Interviewer: The target has a strand tyrosine set among greasy side chains, offering both a ring and a hydroxyl. The target is subunit F of a V-type ATP synthase from Oscillospiraceae: MAATYRIAAVGDWESVMGFRALGLETYPAASPEEARETIRELAKDGDCGIIYLTEQLARDLPDVLERYKDELRPAIILIPGREGSLGIGMENIKRSIQRAVGADIL

The starting design is a 92-residue minibinder: SSSDELKAVLLILATPLIIHVFGEAMAEVYKNPDNVDEAIKNIKEKVEEFKKALEKLKDDPDEEKAVEDVIDEVDETVEKMEKYLKELAARL

Structure prediction before any mutation:
């Protein structure tokens, strides 16, 4: 898949190494503090369009989620980490797909 | 062209779904490597749901080509996910 903007995954090592195998730019973070700094750096360049963040790290980063919630770039999208899905990210993804496909976005 | 634009939009929508279902599958394999076949089955079931939604967009030849191209790319990605998950399960 070719993209105009960078797409990155941030999460624990176990979660992100699989995404690297699919070709995503990945950033292991061992702690919420590490993830915060990584997200700040990715957002700084302005060319990162999407950051996938594991839900388990996101639980400890509500300030980061609030900081970027209305930003055009980067969009922070929650994904399952090694402990599994908390359900929030998948429901939002399903809603977005349903609106686009079922609402005849064409 | 409008077909190329539709393909790009559909790929953008597919990416978060793919990432999410793959993440769930990896978590299941880390929890218990014996779950790898079930994890792959779950990926395929959710991907089939997405493909069925795409079938609703095949009303004319341009939409049909865009949908078929997206389905092909999704199928290729699922093959990569299967390979990775089996390799992961074998290492654990």
């Amino acid at each position: 898949m070719a993209a105009t903007y960078r797409i990155a995954a941030v999460g624990d090592w176990e979660s992100v190494m699989g995404f690297r195998a699919l070709g995503l730019e990945t950033y292991p973070a061992a702690s919420p503090e590490e993830a915060r700094e990584t997200i700040r750096e990715l957002a700084k360049d302005g060319d990162c369009g999407i950051i996938y963040l594991t839900e388990q790290l996101a639980r400890d980063l509500p300030d980061v989620l609030e900081r970027y919630k209305d930003e055009l770039r980067p969009a922070i999208i929650l994904i399952p980490g090694r402990e599994g899905s908390l359900g929030i990210g998948m429901e939002n993804i399903k809603r977005s797909i349903q609106r686009a496909v079922g609402a005849d976005i064409l | 062209s409008s077909s190329d634009e539709l393909k790009a939009v559909l790929l953008i929508l597919a990416t978060p779904l793919i990432i999410h279902v793959f993440g769930e599958a990896m978590a299941e394999v880390y929890k218990n490597p014996d779950n790898v076949d079930e994890a792959i089955k779950n990926i395929k079931e959710k991907v089939e749901e997405f493909k069925k939604a795409l079938e609703k967009l095949k009303d004319d030849p341009d939409e049909e080509k865009a949908v078929e191209d997206v389905i092909d790319e999704v199928d290729e990605t699922v093959e990569k996910m299967e390979k990775y998950l089996k390799e992961l399960a074998a290492r654990l």

How does it meet that tyrosine?

Designer: The binder's first helix lies across it, at target Y52, and the other two helices touch the flanks. Every structure and binding outcome here is computed, and none is measured. Each design mutates the template, meaning the best binder so far, and is compared with it.

Interviewer: What does L57->Y do in the second helix?

Designer: Predicted binding stays about the same. The leucine only grazes target V101, and the tyrosine finds no lasting partner, so there seems to be little contact to lose. The template keeps L57.

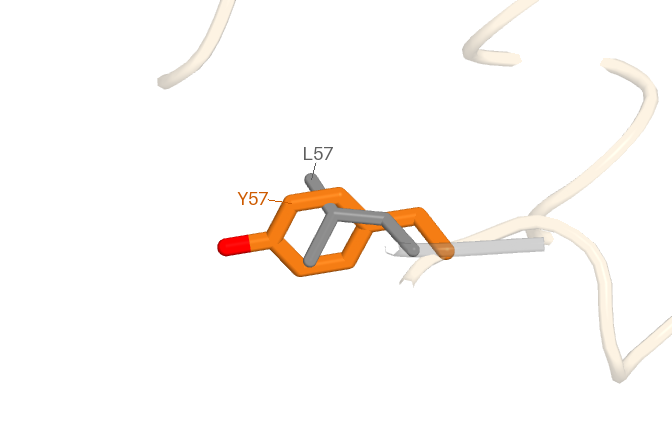
L57->Y with the old binder laid onto the new pose, old side chain gray and new one orange; target residues, blue in these close-ups, are too distant to appear. Dashes in these pictures mark polar contacts in a single prediction; only those that persist from model to model count as bonds in the text.

Interviewer: And E63->M, in the third helix?

Designer: There is no predicted gain or loss, and it is not adopted. Neither side chain holds a contact with the target, so the added hydrophobic surface has nothing to cover.

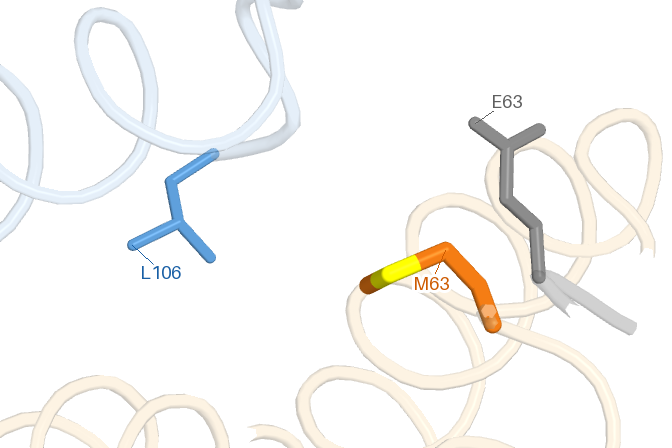
E63->M, with target L106.

Interviewer: What about Y84->A, further along that helix?

Designer: That is predicted to diminish binding. The tyrosine lies against target G18 and A21, while alanine hardly reaches A21. Such small target residues leave a shallow surface that probably needs a large side chain to cover it. Binder P16 picks up target I77, but that does not compensate, and Y84 stays.

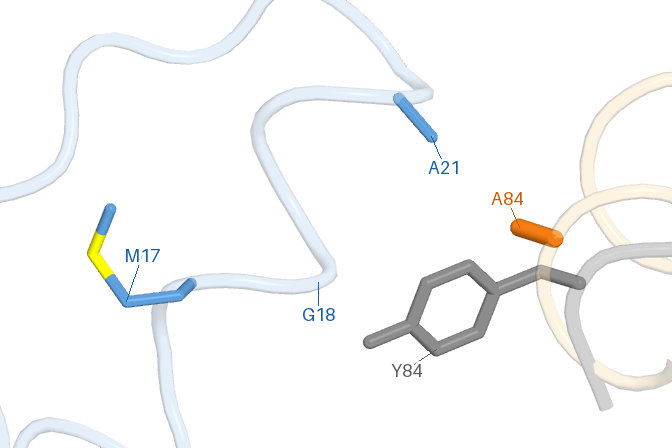
Y84->A, with target M17, G18 and A21.

Interviewer: How does P16->N fare in the first helix?

Designer: It brings a predicted gain and becomes the template. Proline rests against target Y52 and I93. Asparagine keeps both contacts and adds a hydrogen bond to Y52, while binder M26 gains target S15. The amide plausibly helps by giving the tyrosine hydroxyl a partner. Removing a proline may also relax the helix, and this mutation cannot separate the two effects.

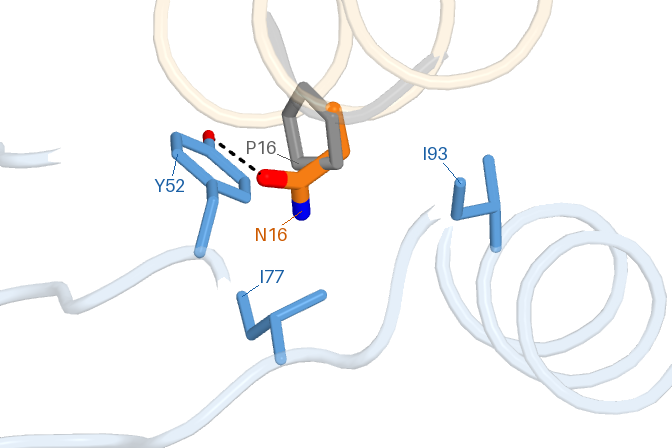
P16->N, with target Y52, I77 and I93.

Interviewer: One turn along, what comes of I19->M?

Designer: It is predicted to boost binding, so M19 joins N16 in the template. Isoleucine touches target F19, Y52 and I79, and methionine reaches L24 as well. A longer, flexible, unbranched side chain probably settles more easily into this hydrophobic hollow.

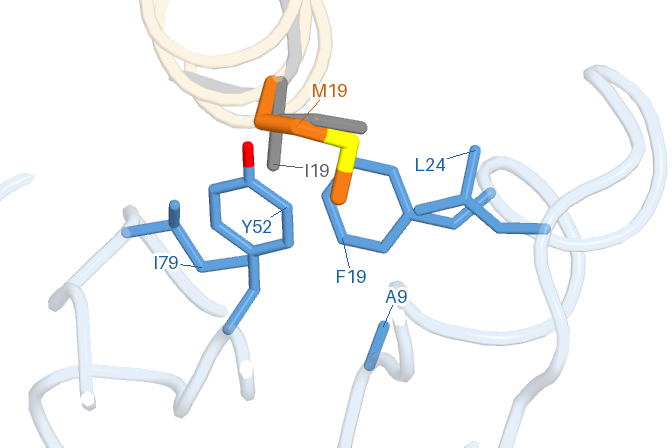
I19->M, with target A9, F19, L24, Y52 and I79.

Interviewer: What happens with E49->A in the second helix?

Designer: The prediction hardly moves. Glutamate brushes target I105, and alanine sits more snugly against it. A methyl group suits an isoleucine neighbor, but the contact is apparently too small to matter. E49 remains.

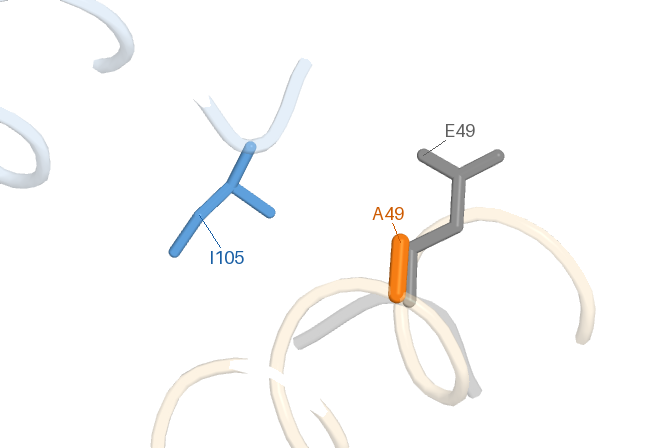
E49->A, with target I105.

Interviewer: And F22->P, back in the first helix?

Designer: The result is a large predicted loss. Phenylalanine covers target G18, F19 and L22, whereas the proline design cannot be placed reliably on the target, so I have no new contacts to describe. Losing the ring and disturbing the helix could both contribute. The template keeps its phenylalanine.

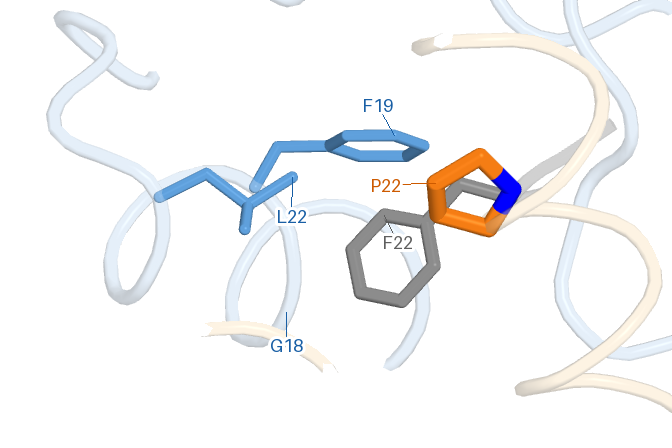
F22->P, with target G18, F19 and L22.

Interviewer: What does E24->P do?

Designer: It is predicted to diminish binding sharply and is discarded. Glutamate lies along P80 and S85 in a target loop. Proline retains only P80, though binder N16 adds close contact with target Y52. Those shifts seem small for such a loss, so I suspect the backbone: proline lacks the amide hydrogen that a helix uses for its own hydrogen bonds.

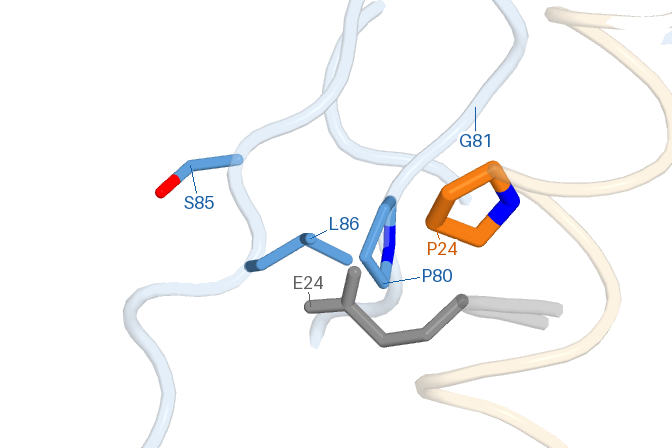
E24->P, with target P80, G81, S85 and L86.

Interviewer: How about reversing a charge in the second helix, with K46->E?

Designer: Predicted binding is essentially level. Lysine leans on target L106, while glutamate forms a salt bridge with target K94, as binder E49 now does too. Binder L17 gains target M90 and binder K56 gains target V101, but binder A53 loses target I105. The trades may cancel, and salt bridges exposed to water often add little. K46 stays.

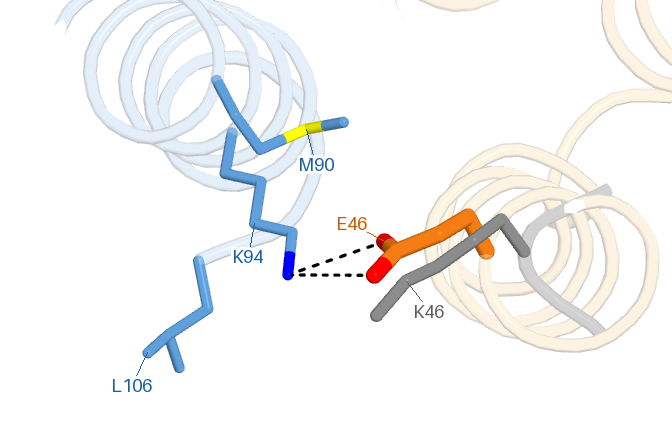
K46->E, with target M90, K94 and L106.

Interviewer: What about E24->V?

Designer: It makes no real predicted difference, so the template is unchanged. Valine keeps target P80 and gives up S85, just as proline does. That suggests the glutamate's charge and its contact with S85 are dispensable, and that proline's cost lies in the backbone.

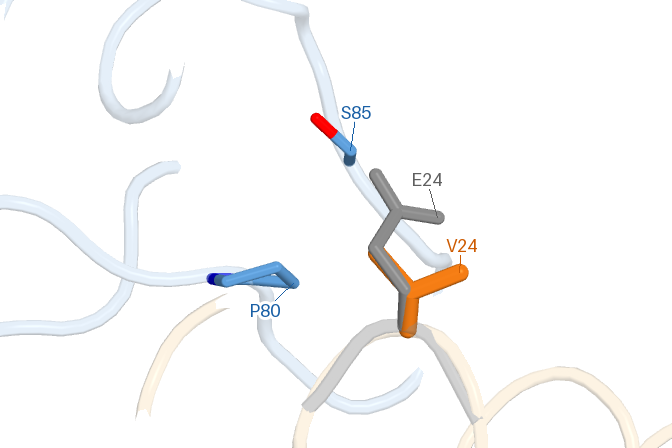
E24->V, with target P80 and S85.

Interviewer: And L57->R?

Designer: Neither a gain nor a loss is predicted. In this template the leucine touches target V101, and arginine touches I105 instead, with no salt bridge. Since leucine, tyrosine and arginine all fare alike, the position looks permissive. The leucine is retained.

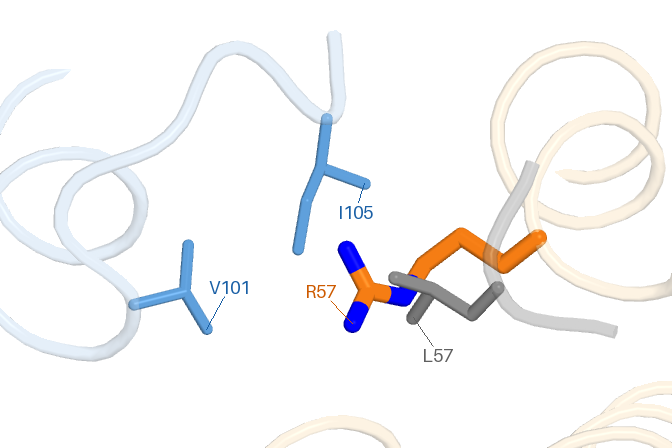
L57->R, with target V101 and I105.

Interviewer: What is the outcome of M26->H in the first helix?

Designer: A steep predicted loss, so M26 stays. Methionine spreads over target S15, G18 and F19. Histidine leaves all three for target E14, touching it and hydrogen bonding to its backbone. Elsewhere, binder I12 gains target I50 and binder N16 closes on target Y52, while binder T77 loses target L22. I infer that a rigid polar ring cannot replace the flexible nonpolar cover, even with a hydrogen bond added.

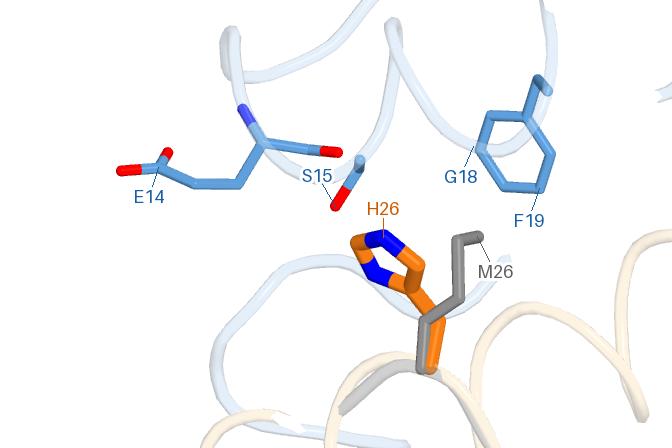
M26->H, with target E14, S15, G18 and F19.

Interviewer: Near the start of that helix, what does V9->I do?

Designer: It leaves predicted binding where it is and is not carried forward. Both residues just skim target A100, so the extra carbon creates no substantial contact.

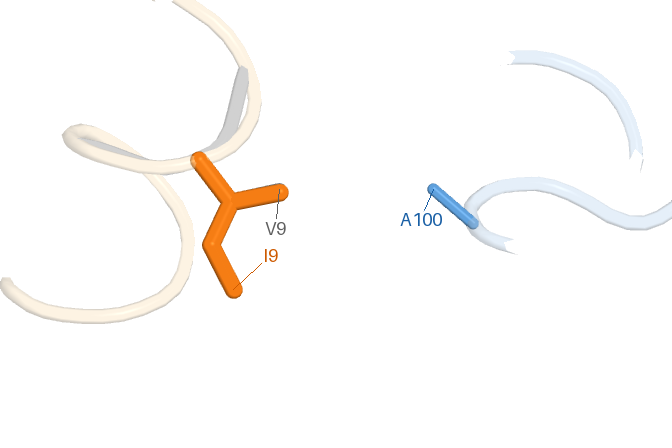
V9->I, with target A100.

Interviewer: How does K46->I compare?

Designer: It comes out about even in predicted binding. Isoleucine meets target L106 as lysine does. Binder L17 gains target I97 and I105, while binder A53 loses I105. Binder E24 swaps its close fit against target P80 and S85 for a hydrogen bond to the S85 backbone. Position 46 seems to accept positive, negative or hydrophobic side chains, and the lysine remains.

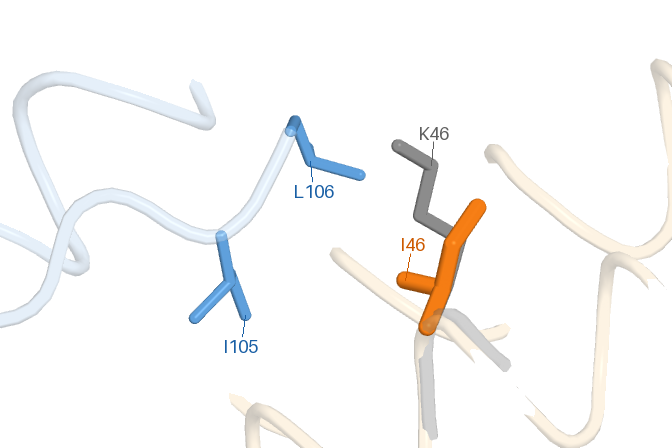
K46->I, with target I105 and L106.

Interviewer: What about H20->Y, in the middle of the first helix?

Designer: That mutation is predicted to boost binding. Histidine touches target P80, M90 and I93. Tyrosine keeps those and extends to target E55, L78, I79, S85 and G89, with hydrogen bonds to E55, S85 and the backbone of G87. The longer ring appears to fill a pocket with greasy walls while bringing its hydroxyl to polar partners.

Its neighbors adjust too. Binder N16 gains target I77, binder L17 gains target M90, and binder T15 leaves target Y52. Binder M19 trades target L24 and I79 for L22. The template now carries N16, M19 and Y20.

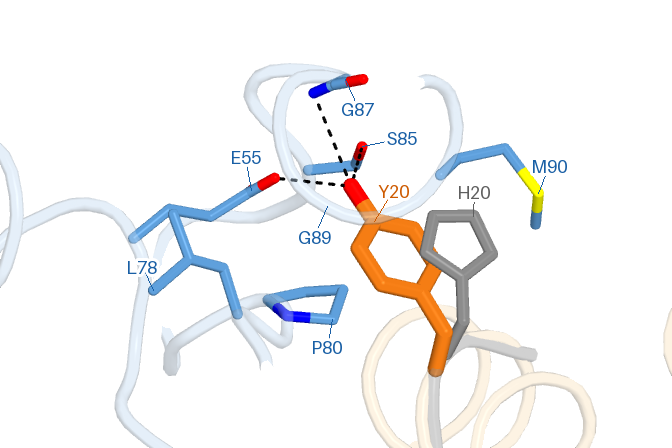
H20->Y, with target E55, L78, P80, S85, G87, G89 and M90.

Interviewer: And F22->Y?

Designer: No appreciable change is predicted, and F22 stays. Tyrosine keeps the ring's contacts with target G18, F19 and L22 and adds a hydrogen bond to the G18 backbone. Binder K56 bonds to the backbone of target V101, and binder E24 takes over the bond to target S85 from binder Y20. The shared aromatic ring probably does the useful work.

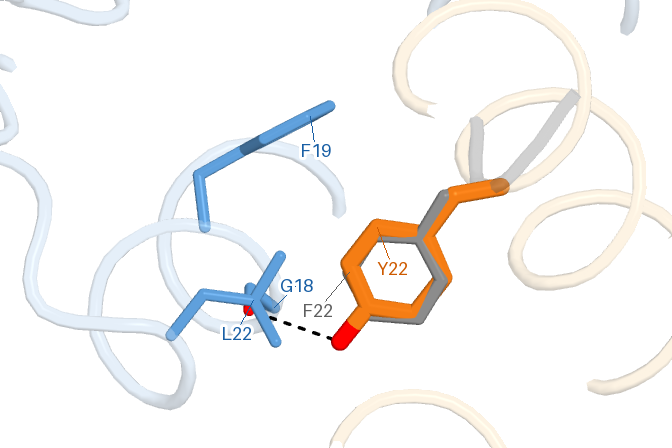
F22->Y, with target G18, F19 and L22.

Interviewer: What does K80->H do in the third helix?

Designer: Predicted binding holds steady. Lysine and histidine each make only glancing contact with target L22, so neither seems to contribute much. The template keeps K80.

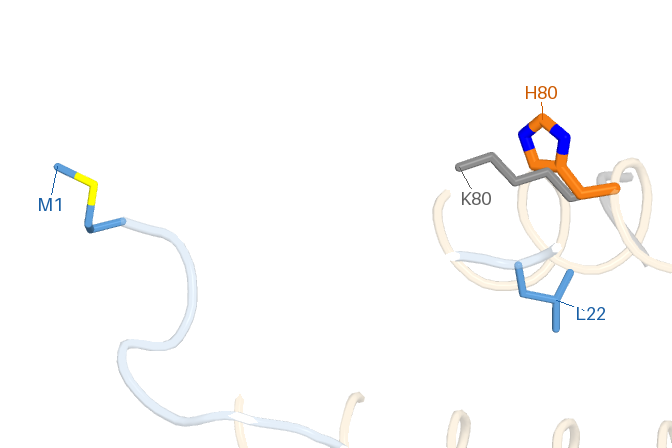
K80->H, with target M1 and L22.

Interviewer: How does E24->P fare with Y20 in place?

Designer: It is again a large predicted loss and is dropped. Proline holds target P80 and loses S85. Binder T15 returns to target Y52 and binder M19 to target L24 and I79, while the contacts that binder N16, L17 and M19 gain alongside Y20 disappear. With valine tolerated here on the earlier template, helix strain remains the likeliest explanation.

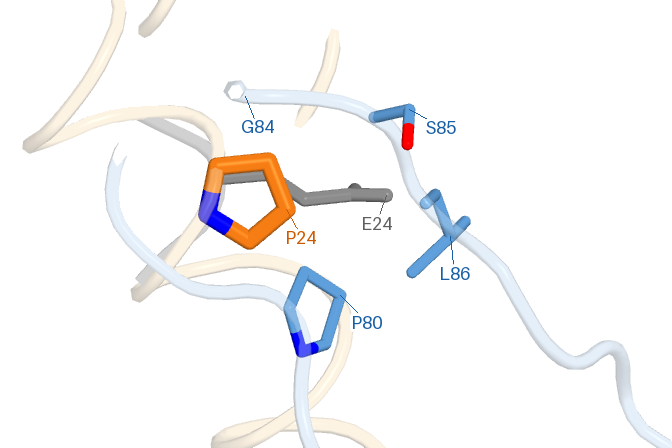
E24->P with the old binder laid onto the new pose, showing target P80, G84, S85 and L86.

Interviewer: And F50->Y, in the second helix?

Designer: The predicted effect is negligible, so F50 remains. Phenylalanine touches target I97 and I105, and tyrosine keeps only I97, with no target partner for its hydroxyl. The hydrogen bond to target S85 again passes from binder Y20 to E24, apparently without cost.

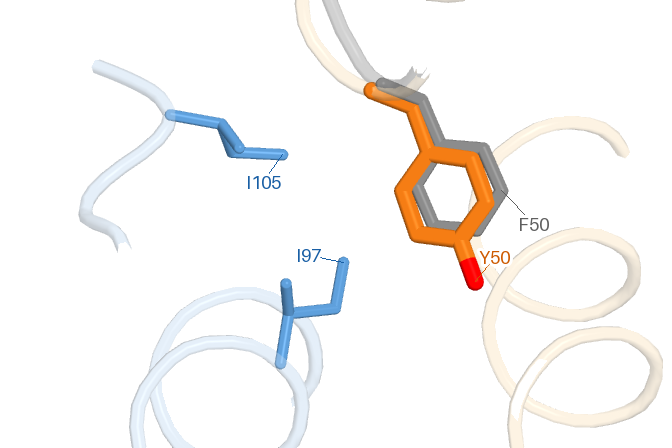
F50->Y, with target I97 and I105.

Interviewer: Which design is best overall?

Designer: The one combining P16->N, I19->M and H20->Y. It shows a large predicted gain over the start, and its interface is modelled with confidence. Its sequence is: SSSDELKAVLLILATNLIMYVFGEAMAEVYKNPDNVDEAIKNIKEKVEEFKKALEKLKDDPDEEKAVEDVIDEVDETVEKMEKYLKELAARL

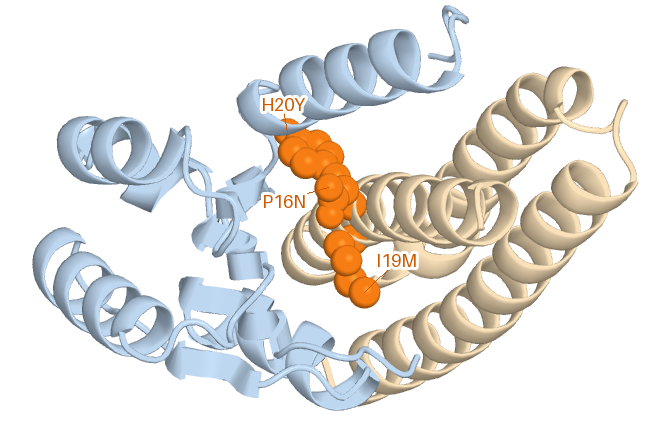
The whole final complex, with the target pale blue, the binder pale orange, and the side chains changed by P16->N, I19->M and H20->Y as orange spheres.

Interviewer: So what does this target want from a binder?

Designer: The predictions favor an intact first helix that combines hydrophobic fit with well-placed polar groups. At binder position 16, they favor asparagine, hydrogen bonded to target Y52. At 19, they favor a flexible methionine among target F19, L22 and Y52. At 20, they favor a tyrosine that fills the pocket by target P80, M90 and I93 and bonds to E55 and the neighboring loop.

Around that core, the target's G18 surface calls for broad cover: an aromatic ring at binder 22, methionine at 26 and a large residue such as tyrosine at 84. Binder L13, L17 and F50 cover the target helix bearing I93 and I97, though the leucines are untested. Binder positions 9, 46, 49, 57, 63 and 80 tolerate the mutations tried, with no predicted gain from extra bulk or salt bridges.

The predictions argue against proline at binder 22 or 24, against shrinking 84 to alanine, and against trading the nonpolar cover at 26 for histidine's hydrogen bond. Here a new hydrogen bond accompanies a predicted gain only when the side chain also keeps its existing contacts.